# Design review: an antibody Fv against a GYD domain-containing protein

The target is a GYD domain-containing protein from Nitrososphaerota, and the chain modelled here may be only one domain of it. The binder is an antibody Fv, a heavy-chain variable domain paired with a light-chain one. Every verdict on binding below is a prediction resting on a computed score for a modelled interface; the structures are computed too, and nothing has been measured.

Target sequence: MSSSHKLFGIFAIHSPESCPLNNAKSKEVFKEIHNKLQSNAVKYGVQEINGFYMSVLEHEWVILVKSNSAHDIEQLCIESGISSFNTVKIVPLTDYHDVLNRINQNQ

Starting binder, heavy chain then light chain: VH: EVKLVESGGDLVKPGGSLKLSCAASGFTFSEKFMSWVRQTPDKRLEWVATILQDDDEIYYPDSVKGRFTISRDNAKNTLYLQIDSLKSEDTAIYFCARHLNLTVMGYWGQGTSVTVSS VL: DIVMTQSPATLSVTPGDRVSLSCRASQTITNYLHWYQQKSHESPRLLIKFADELLSGIPSRFSGSGSGSDFTLSINSVEPEDVGVYYCQNDQKMSYTFGGGTKLEIK

Predicted complex (target, then binder):
């Protein structure tokens, strides 16, 4: 199962007051964030960025990345500016079928 | 539809210079990493340059460092490769490649032929 | 630099055969190992990324396996359209090394 822990979810939440739609400083960070995220992902050895999604009304971002190092993902978030106005969780994710296969093998 | 069209390949003498171009369409060019890979007459593939979204982050193998310059014009959706001090070993078909996500080269053009001959 | 050695250089098979193509790295590497197919007069086509991840649209008869220094591309039932040269490629943070290729041909 350790080799199947390559996917991480980055869950980033901000206040309505700091939202890029409502805040000039956050807007400037947001305008650069796509390019910074990709170049910093290479710098920190992130394999892929598998999605970058936003719930506008919930003020929450979901970024899916493949990496073997939560520390590298932390640095990615800091240097890309994500954490400048978001509280961030970095959560390892496992595919359903990998979990199913482990359950079936343990029987 | 992703499309990459290389041009500028020619017959040149050793010590000369050449500039290759790659016209890109079917995707947001400014958001994608791009590479040049060459295939020598013996069919070996050799990576020669990579550029990220702008000209700040560029990678070369030691074999071509100092002679090859990759660049891009995001307004013209065009990737370039400047080759200086050409050597016979630079004879190859040069492919333009768009990265799939970060590091993986997912889409390739048809190539442009460079021949270095005295 | 890491040297990627592919074997055999040429593989002559009958349609329906199961085949395995070997790729060996000169030292232990991560799963940043990719496989390409190049048909005659065409550019390379990505088949497998990260050792075992099959690209969308690639037939399921293709698979990849291996870790460390030894990697394998398998075709479980060769078809005539599979004729071509197969290359492995190591990817070390934007430093790329290709193997010499294996030519697959039909008897």
């Amino acid at each position: 199962m350790s080799s199947s822990h390559k996917l991480f979810g980055i869950f980033a939440i901000h206040s309505p007051e700091s939202c890029p739609l409502n805040n000039a400083k956050s807007k400037e960070v947001f305008k650069e964030i796509h390019n910074k995220l990709q170049s910093n992902a290479v710098k920190y050895g992130v394999q892929e960025i598998n999605g970058f999604y936003m719930s506008v009304l919930e003020h929450e971002w979901v970024i899916l990345v493949k990496s073997n190092s939560a520390h590298d993902i932390e640095q990615l978030c800091i240097e890309s500016g994500i954490s400048s106005f978001n509280t961030v969780k970095i959560v390892p994710l496992t595919d359903y079928h990998d979990v199913l296969n482990r359950i079936n093998q343990n029987q | 539809e992703v499309k990459l069209v290389e041009s500028g390949g020619d017959l040149v003498k050793p010590g000369g210079s050449l500039k290759l171009s790659c016209a890109a369409s079917g995707f947001t060019f400014s958001e994608k990493f791009m590479s040049w890979v060459r295939q020598t007459p013996d069919k070996r593939l050799e990576w020669v340059a990579t550029i990220l979204q702008d000209d700040d982050e560029i990678y070369y193998p030691d074999s071509v460092k100092g002679r090859f310059t990759i660049s891009r014009d995001n307004a013209k959706n065009t990737l370039y490769l400047q080759i200086d001090s050409l050597k016979s070993e630079d004879t190859a078909i040069y492919f333009c490649a768009r990265h799939l996500n970060l590091t993986v080269m997912g889409y390739w053009g048809q190539g442009t032929s460079v021949t270095v001959s005295s | 630099d890491i040297v990627m050695t592919q074997s055999p250089a040429t593989l002559s098979v009958t349609p329906g055969d199961r085949v395995s193509l070997s790729c060996r790295a000169s030292q232990t590497i991560t799963n940043y190992l990719h496989w390409y197919q190049q048909k005659s007069h065409e550019s390379p086509r990505l088949l497998i990324k990260f050792a075992d991840e099959l690209l969308s649209g690639i037939p399921s008869r293709f698979s990849g396996s291996g870790s460390g220094s030894d990697f394998t591309l398998s075709i479980n039932s060769v078809e005539p359209e599979d004729v071509g040269v197969y290359y492995c490629q190591n990817d070390q943070k934007m430093s790329y090394t290709f193997g010499g290729g294996t030519k697959l041909e039909i008897k």

Residues are numbered sequentially along each chain, not by an antibody scheme.

The site on the target combines a helix, a strand and nearby loops. The helix presents H34, N35, Q38, S39, A41 and V42. The strands add Q47, E48, I49, N50 and K66, and the loops bring S4, H5, G45, V46 and N68. Much of this surface is polar, with a small nonpolar patch around A41, V42, V46 and I49.

In the starting model the heavy chain mostly covers the helix. Its F33 lies against Q38 and V42, while L102 reaches from the helix across to V46, E48 and I49. The light chain mostly covers the strand, where K49 forms a salt bridge with E48 and E53 forms one with K66.

## Heavy-chain L52F/L102W

This mutant carries two changes. L52, in CDR-H2, packs against the target's S39. L102, in CDR-H3, is buried among Q38, A41, V46, E48 and I49.

The mutant scores far below the starting design, which remains the current lead. Neither new side chain is placed with confidence, so there are no new contacts to read. Both changes put a bulky aromatic ring where a leucine fits, and crowding is a likely reason, though the pair cannot be separated.

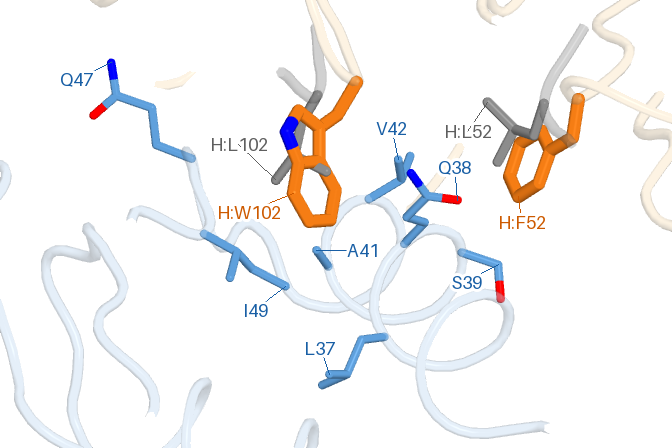
Heavy-chain L52F and L102W near target L37, Q38, S39, A41, V42, Q47 and I49, with the old side chains gray, the new ones orange and the target's residues blue. Only one of the repeated predictions is pictured each time, with dashes for its possible hydrogen bonds; a bond that most other predictions lack is treated as absent in the text.

## Light-chain K93G

K93 sits in CDR-L3 and makes only glancing contact with the target's K43 and G45. The change to glycine removes its whole side chain.

The mutant scores far below the current lead, which stays in place. The model gives no reliable position for G93. So slight a contact does not explain so large a drop; glycine's extra backbone freedom may loosen the loop, but that is an inference.

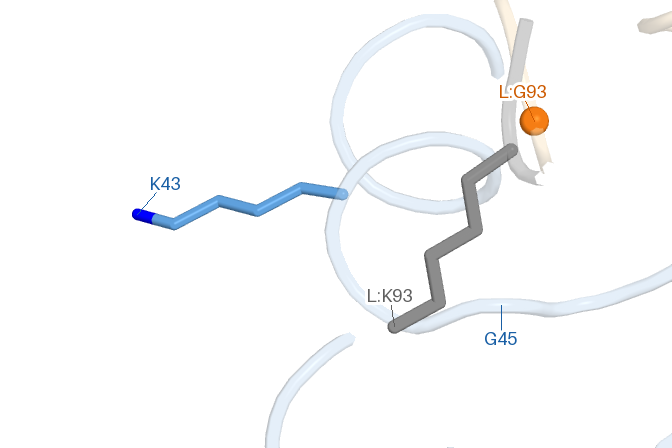
Light-chain K93G near target K43 and G45.

## Light-chain F50L

F50, in CDR-L2, lays its aromatic ring against the target's Q47 and E48. Leucine is also nonpolar, but smaller and without a ring.

This mutant scores below the current lead and is not carried forward. L50 has no dependable placement in the model. The likely loss is the broad, flat face that phenylalanine offers to the strand.

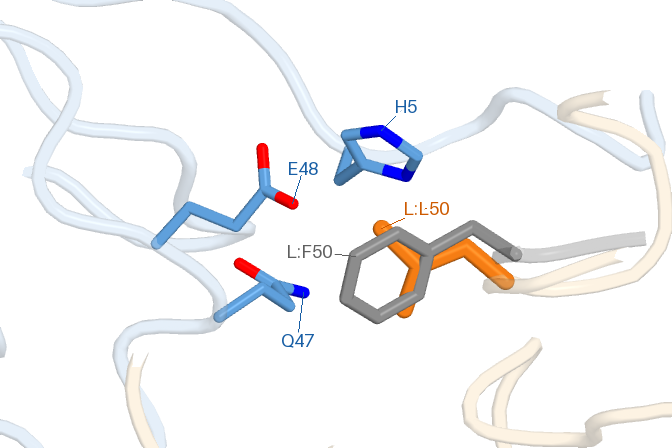
Light-chain F50L near target H5, Q47 and E48.

## Light-chain Y32R

Y32, in CDR-L1, packs on the target's Q47, and its side chain hydrogen-bonds to the backbone of G45 and Q47. The change replaces an aromatic ring with a long, positively charged side chain.

The mutant scores above the current lead and takes its place, so R32 is carried forward. R32 keeps a hydrogen bond to the backbone of G45 but loses the contacts with Q47. Elsewhere, heavy-chain N101 now packs on I49, while heavy-chain E31 lets go of H34. These contacts do not clearly account for the gain; a positive charge in the neighbourhood of E48 may help, although no direct contact between the two is modelled.

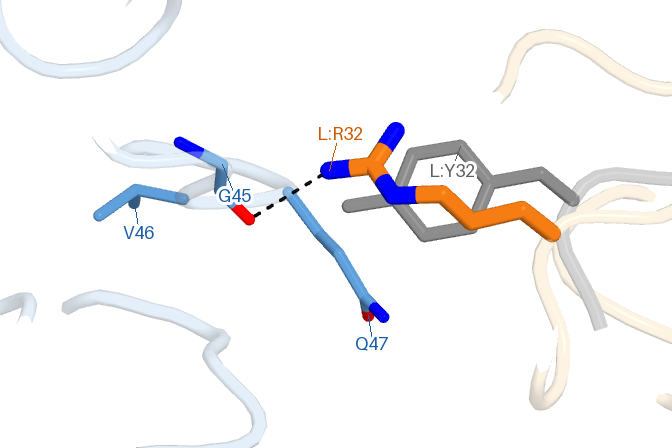
Light-chain Y32R near target G45, V46 and Q47.

## Light-chain E53T

E53, in CDR-L2, forms a salt bridge with the target's K66 but also sits close to E48, which has the same negative charge. Threonine is shorter and neutral.

The mutant scores level with the current lead, which is kept. T53 has no lasting contact with the target. Heavy-chain E31 packs on H34 again, and light-chain N31 gains a hydrogen bond to H5. Losing the attraction to K66 and the repulsion from E48 together may roughly cancel out.

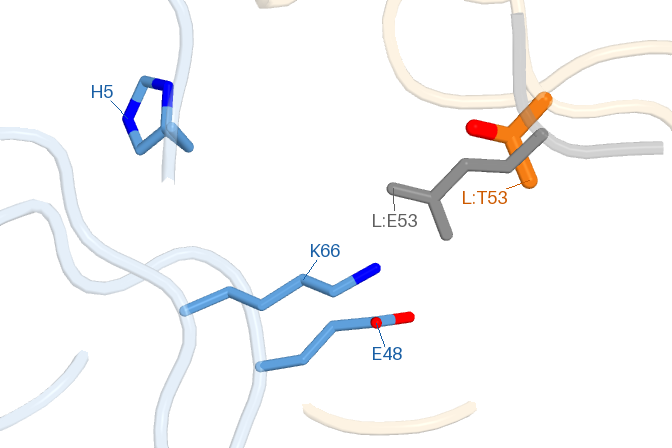
Light-chain E53T near target H5, E48 and K66.

## Heavy-chain F33R with light-chain K49R

F33, in CDR-H1, packs on the target's Q38 and V42. K49, a light-chain framework residue, holds the salt bridge with E48. The first change swaps a nonpolar ring for a charge; the second keeps the charge and alters its shape.

The double mutant scores far below the current lead and is set aside. Neither arginine is confidently positioned. A charge in place of the ring beside V42 is a plausible cause, but K49R may contribute as well.

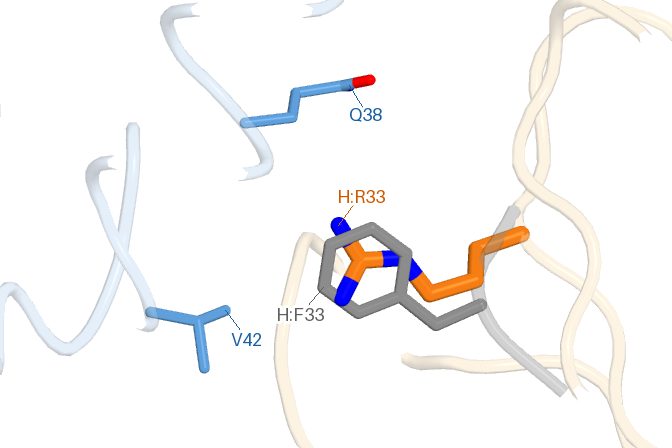
Heavy-chain F33R near target Q38 and V42.

## Light-chain F50L, now beside R32

The same change at CDR-L2 returns in a different setting, with R32 already in the light chain. F50 still packs on the target's Q47 and E48.

Again the mutant scores below the current lead, which does not change. This time L50 is placed, packing on H5 and E48 but no longer on Q47. Light-chain N31 gains packing and a hydrogen bond at H5, while heavy-chain N101 loses its packing on I49. The missing aromatic surface remains the simplest explanation.

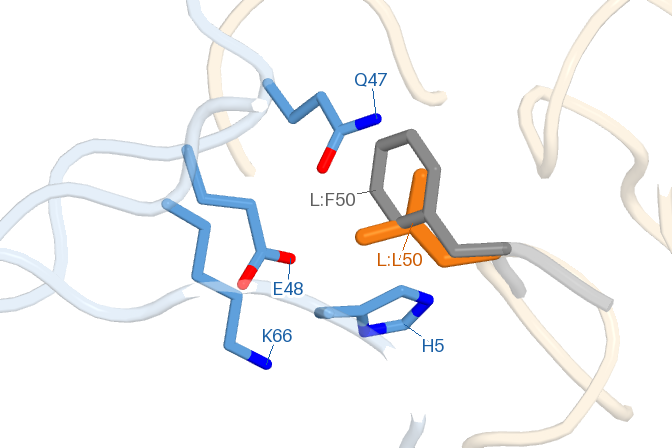
Light-chain F50L, in the design carrying R32, near target H5, Q47, E48 and K66.

## Heavy-chain F33Y

F33 packs on the target's Q38 and V42. Tyrosine keeps the ring and adds a hydroxyl group, which makes this a gentle change.

The mutant scores below the current lead, and F33 stays. On paper the contacts look richer: Y33 still packs on Q38 and V42, and its side chain hydrogen-bonds to the backbone of Q38 and S39. Heavy-chain L102 and T103 also pack on V42, though N101 loses I49. Perhaps burying a polar group beside V42 costs more than the added hydrogen bonds return.

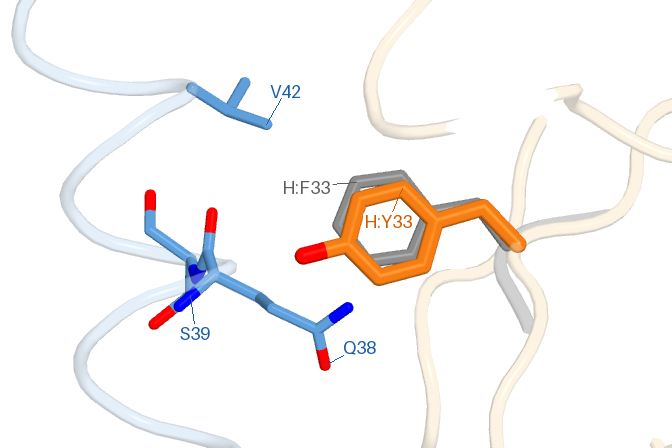
Heavy-chain F33Y near target Q38, S39 and V42.

## Light-chain F50W

F50 packs on the target's Q47 and E48 from CDR-L2. Tryptophan is larger, still aromatic, and able to form a hydrogen bond through its side chain.

This mutant scores above the current lead and replaces it, so W50 joins R32. W50 holds the packing on Q47 and E48 and adds a hydrogen bond to E48. On the heavy chain, N101 loses its packing on I49 and L102 its packing on V46. The wider ring and the new polar contact probably outweigh those losses.

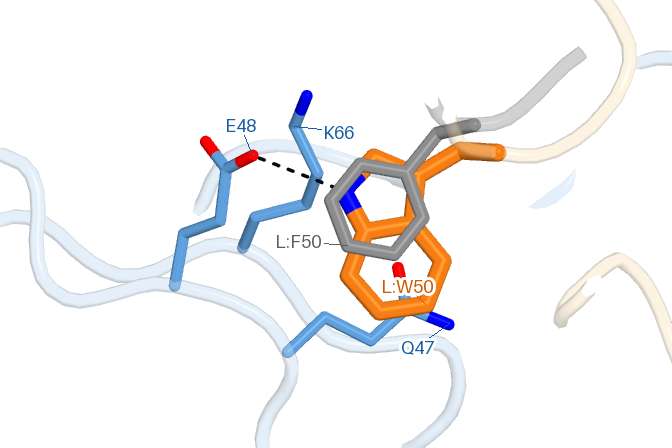
Light-chain F50W near target Q47, E48 and K66.

## Heavy-chain E57R

E57, at the CDR-H2 end of the interface, only brushes the target's S39. The change reverses its charge and lengthens the side chain.

The mutant scores about the same as the current lead, which is retained. R57 packs on S39 and hydrogen-bonds to its backbone. Nearby, heavy-chain Q53 gains packing on N35 and hydrogen bonds to both its side chain and its backbone. The added contacts bring no predicted benefit, and the model does not show why.

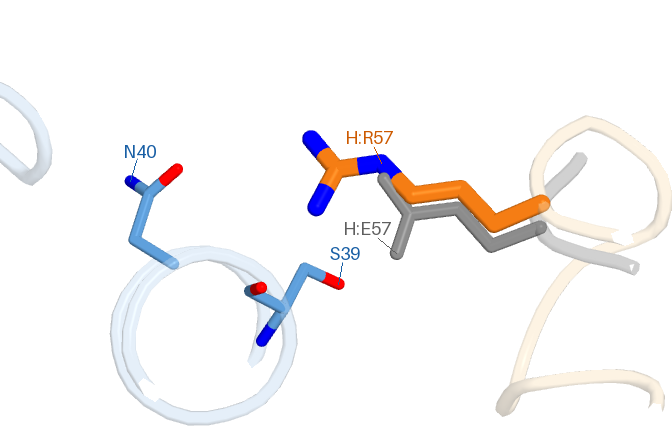
Heavy-chain E57R near target S39 and N40.

## Heavy-chain F33Q with light-chain D52Q

F33 again packs on the target's Q38 and V42. D52, in CDR-L2, has no steady contact with the target. Both positions become glutamine, which is polar and uncharged.

The double mutant scores below the current lead and goes no further. Q33 only grazes Q38 and V42, and Q52 lightly touches M1 and S3. Heavy-chain L102 and T103 move onto V42. Loss of the nonpolar ring at position 33 is the likelier cause, but D52Q cannot be excluded.

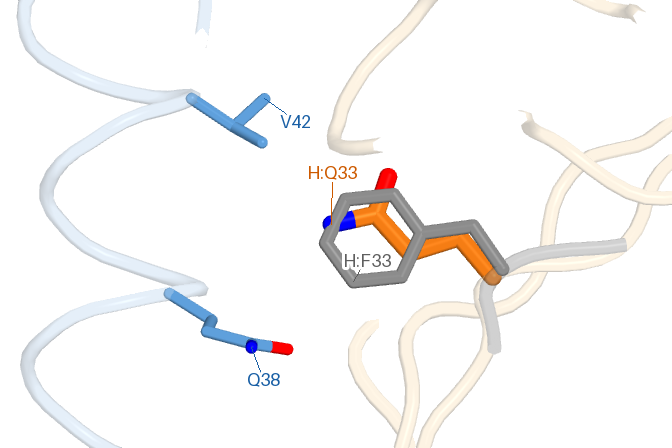
Heavy-chain F33Q near target Q38 and V42.

## Light-chain W50H

W50 packs on the target's Q47 and E48 and hydrogen-bonds to E48. Histidine is also aromatic, but smaller and more polar.

The mutant scores below the current lead, so W50 is kept. H50 still packs on Q47 and E48, without the hydrogen bond. Light-chain N31 loses its hydrogen bond to N68. The heavy chain picks up a hydrogen bond from the backbone of E31 to Q38, and Q53 packs on N35. A smaller ring probably gives the strand less to rest against.

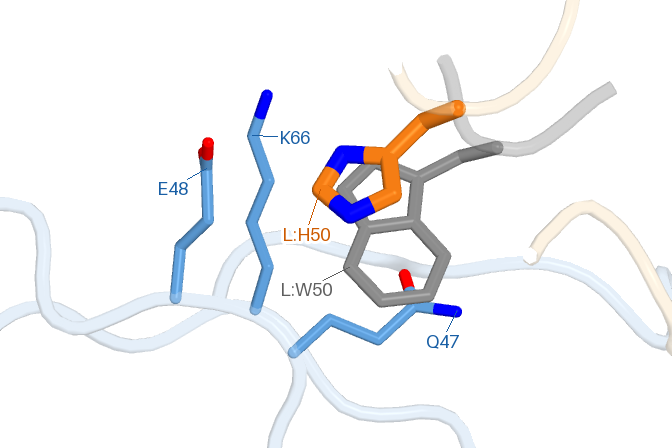
Light-chain W50H near target Q47, E48 and K66.

## Heavy-chain Q53M/M105I

Q53, in CDR-H2, packs on the target's Q38. M105, in CDR-H3, has no steady contact with the target. The first change trades a polar side chain for a flexible nonpolar one; the second trades one nonpolar side chain for another.

The mutant scores above the current lead, and both changes are carried forward. M53 now packs on H34, N35 and Q38, while I105 remains out of contact. Broader nonpolar packing by M53 is a reasonable explanation, yet the changes came together and I105 may share the credit.

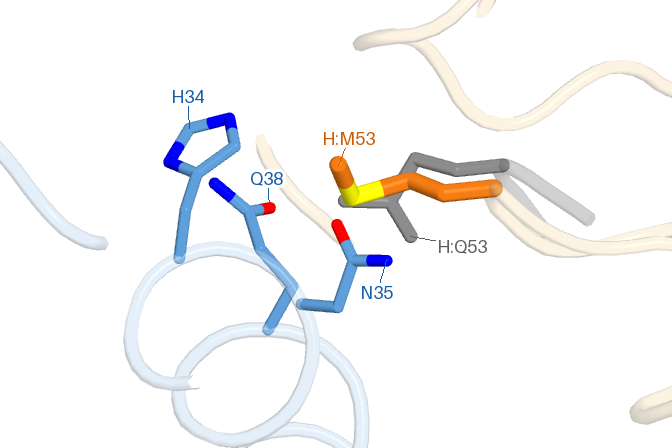
Heavy-chain Q53M near target H34, N35 and Q38.

## Heavy-chain D54N

D54, next to M53 in CDR-H2, hydrogen-bonds to the target's N35. Asparagine is nearly the same size but has no charge.

The mutant scores level with the current lead, which is unchanged. N54 only skims N35, and the hydrogen bond is gone. That bond may contribute little at this polar edge.

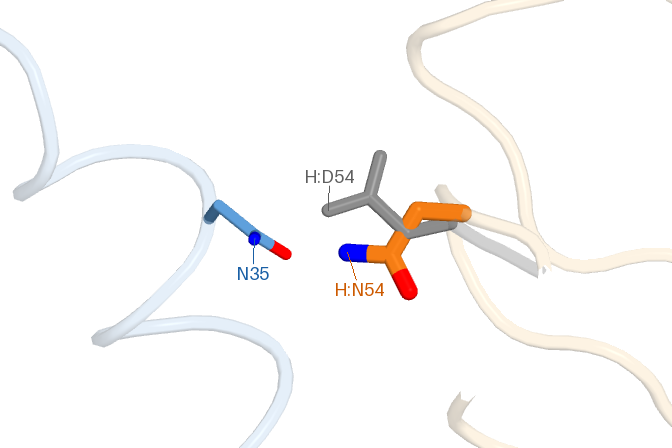
Heavy-chain D54N near target N35.

## Heavy-chain E57D

E57 now hydrogen-bonds to the target's S39. Aspartate keeps the negative charge on a shorter side chain.

The mutant scores much the same as the current lead, and E57 stays. D57 barely reaches S39, and the hydrogen bond disappears, probably because the side chain is shorter. The contact seems to carry little predicted weight.

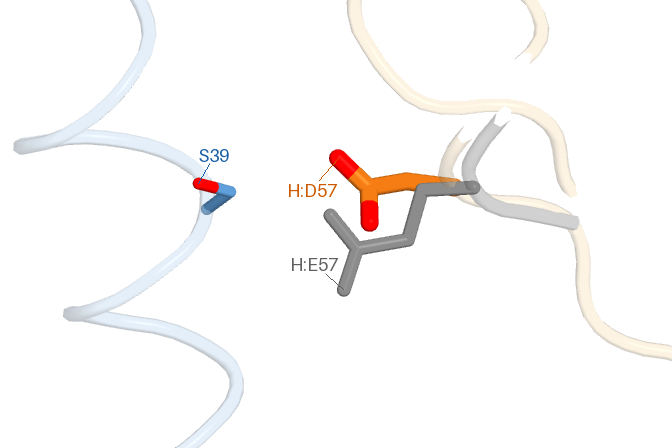
Heavy-chain E57D near target S39.

## Heavy-chain L52Y

L52, in CDR-H2, lightly touches the target's S39 and V42. Tyrosine brings a larger ring and a hydroxyl group.

The mutant scores below the current lead, which holds. Y52 hydrogen-bonds to N35 and packs on Q38, E57 packs on S39, and L102 packs on V42. In exchange, M53 loses its packing on Q38. The bulkier ring may be displacing M53 from that part of the helix.

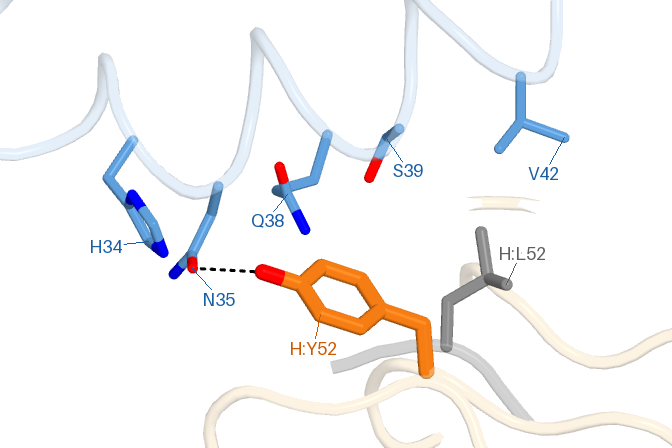
Heavy-chain L52Y near target H34, N35, Q38, S39 and V42.

## The final design

The best design overall carries light-chain Y32R and F50W with heavy-chain Q53M and M105I. It scores far above the starting design, and its interface is modelled with confidence.

Final binder, heavy chain then light chain: VH: EVKLVESGGDLVKPGGSLKLSCAASGFTFSEKFMSWVRQTPDKRLEWVATILMDDDEIYYPDSVKGRFTISRDNAKNTLYLQIDSLKSEDTAIYFCARHLNLTVIGYWGQGTSVTVSS VL: DIVMTQSPATLSVTPGDRVSLSCRASQTITNRLHWYQQKSHESPRLLIKWADELLSGIPSRFSGSGSGSDFTLSINSVEPEDVGVYYCQNDQKMSYTFGGGTKLEIK

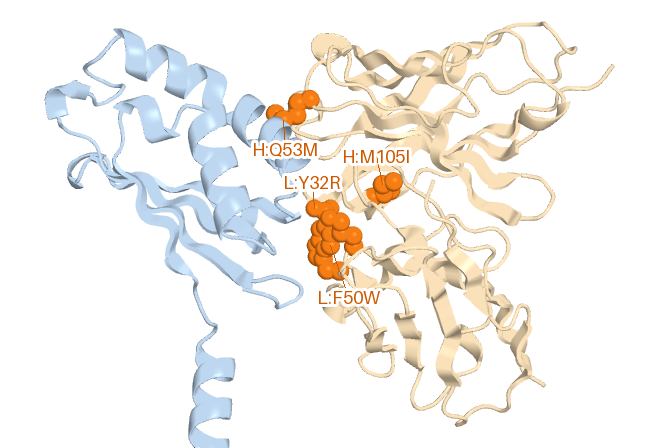
The whole final complex, with the target pale blue, the binder pale orange, and the side chains that differ from the start shown as orange spheres.

## What this target wants from a binder

The predictions favor a nonpolar aromatic ring at heavy-chain 33, over Q38 and V42. Tyrosine scores below phenylalanine there even with extra hydrogen bonds; arginine and glutamine also fall short, though each came with a second change.

At light-chain 50, against Q47 and E48, they favor a large aromatic side chain. Tryptophan scores above phenylalanine, while leucine and histidine score below the ring they replace.

Along the helix, a flexible nonpolar side chain at heavy-chain 53 looks favorable over H34, N35 and Q38, with the reservation that M105I arrived alongside it. Leucine is the safer choice at heavy-chain 52, where tyrosine loses ground. Heavy-chain L102 bridges helix and strand and is best left alone, although its only replacement was tested together with L52F.

Near the strand, arginine suits light-chain 32. Keeping K49 opposite E48 makes sense on charge, but its own contribution was never isolated. Light-chain K93 should not become glycine, despite its slight contact.

The polar edge is more forgiving. Heavy-chain 54 and 57 and light-chain 53 tolerate the changes tried with little predicted effect, even when a hydrogen bond or salt bridge is lost. More contacts do not guarantee a higher score here: the predictions favor well-fitted nonpolar and aromatic packing first, and polar contacts that do not disturb it.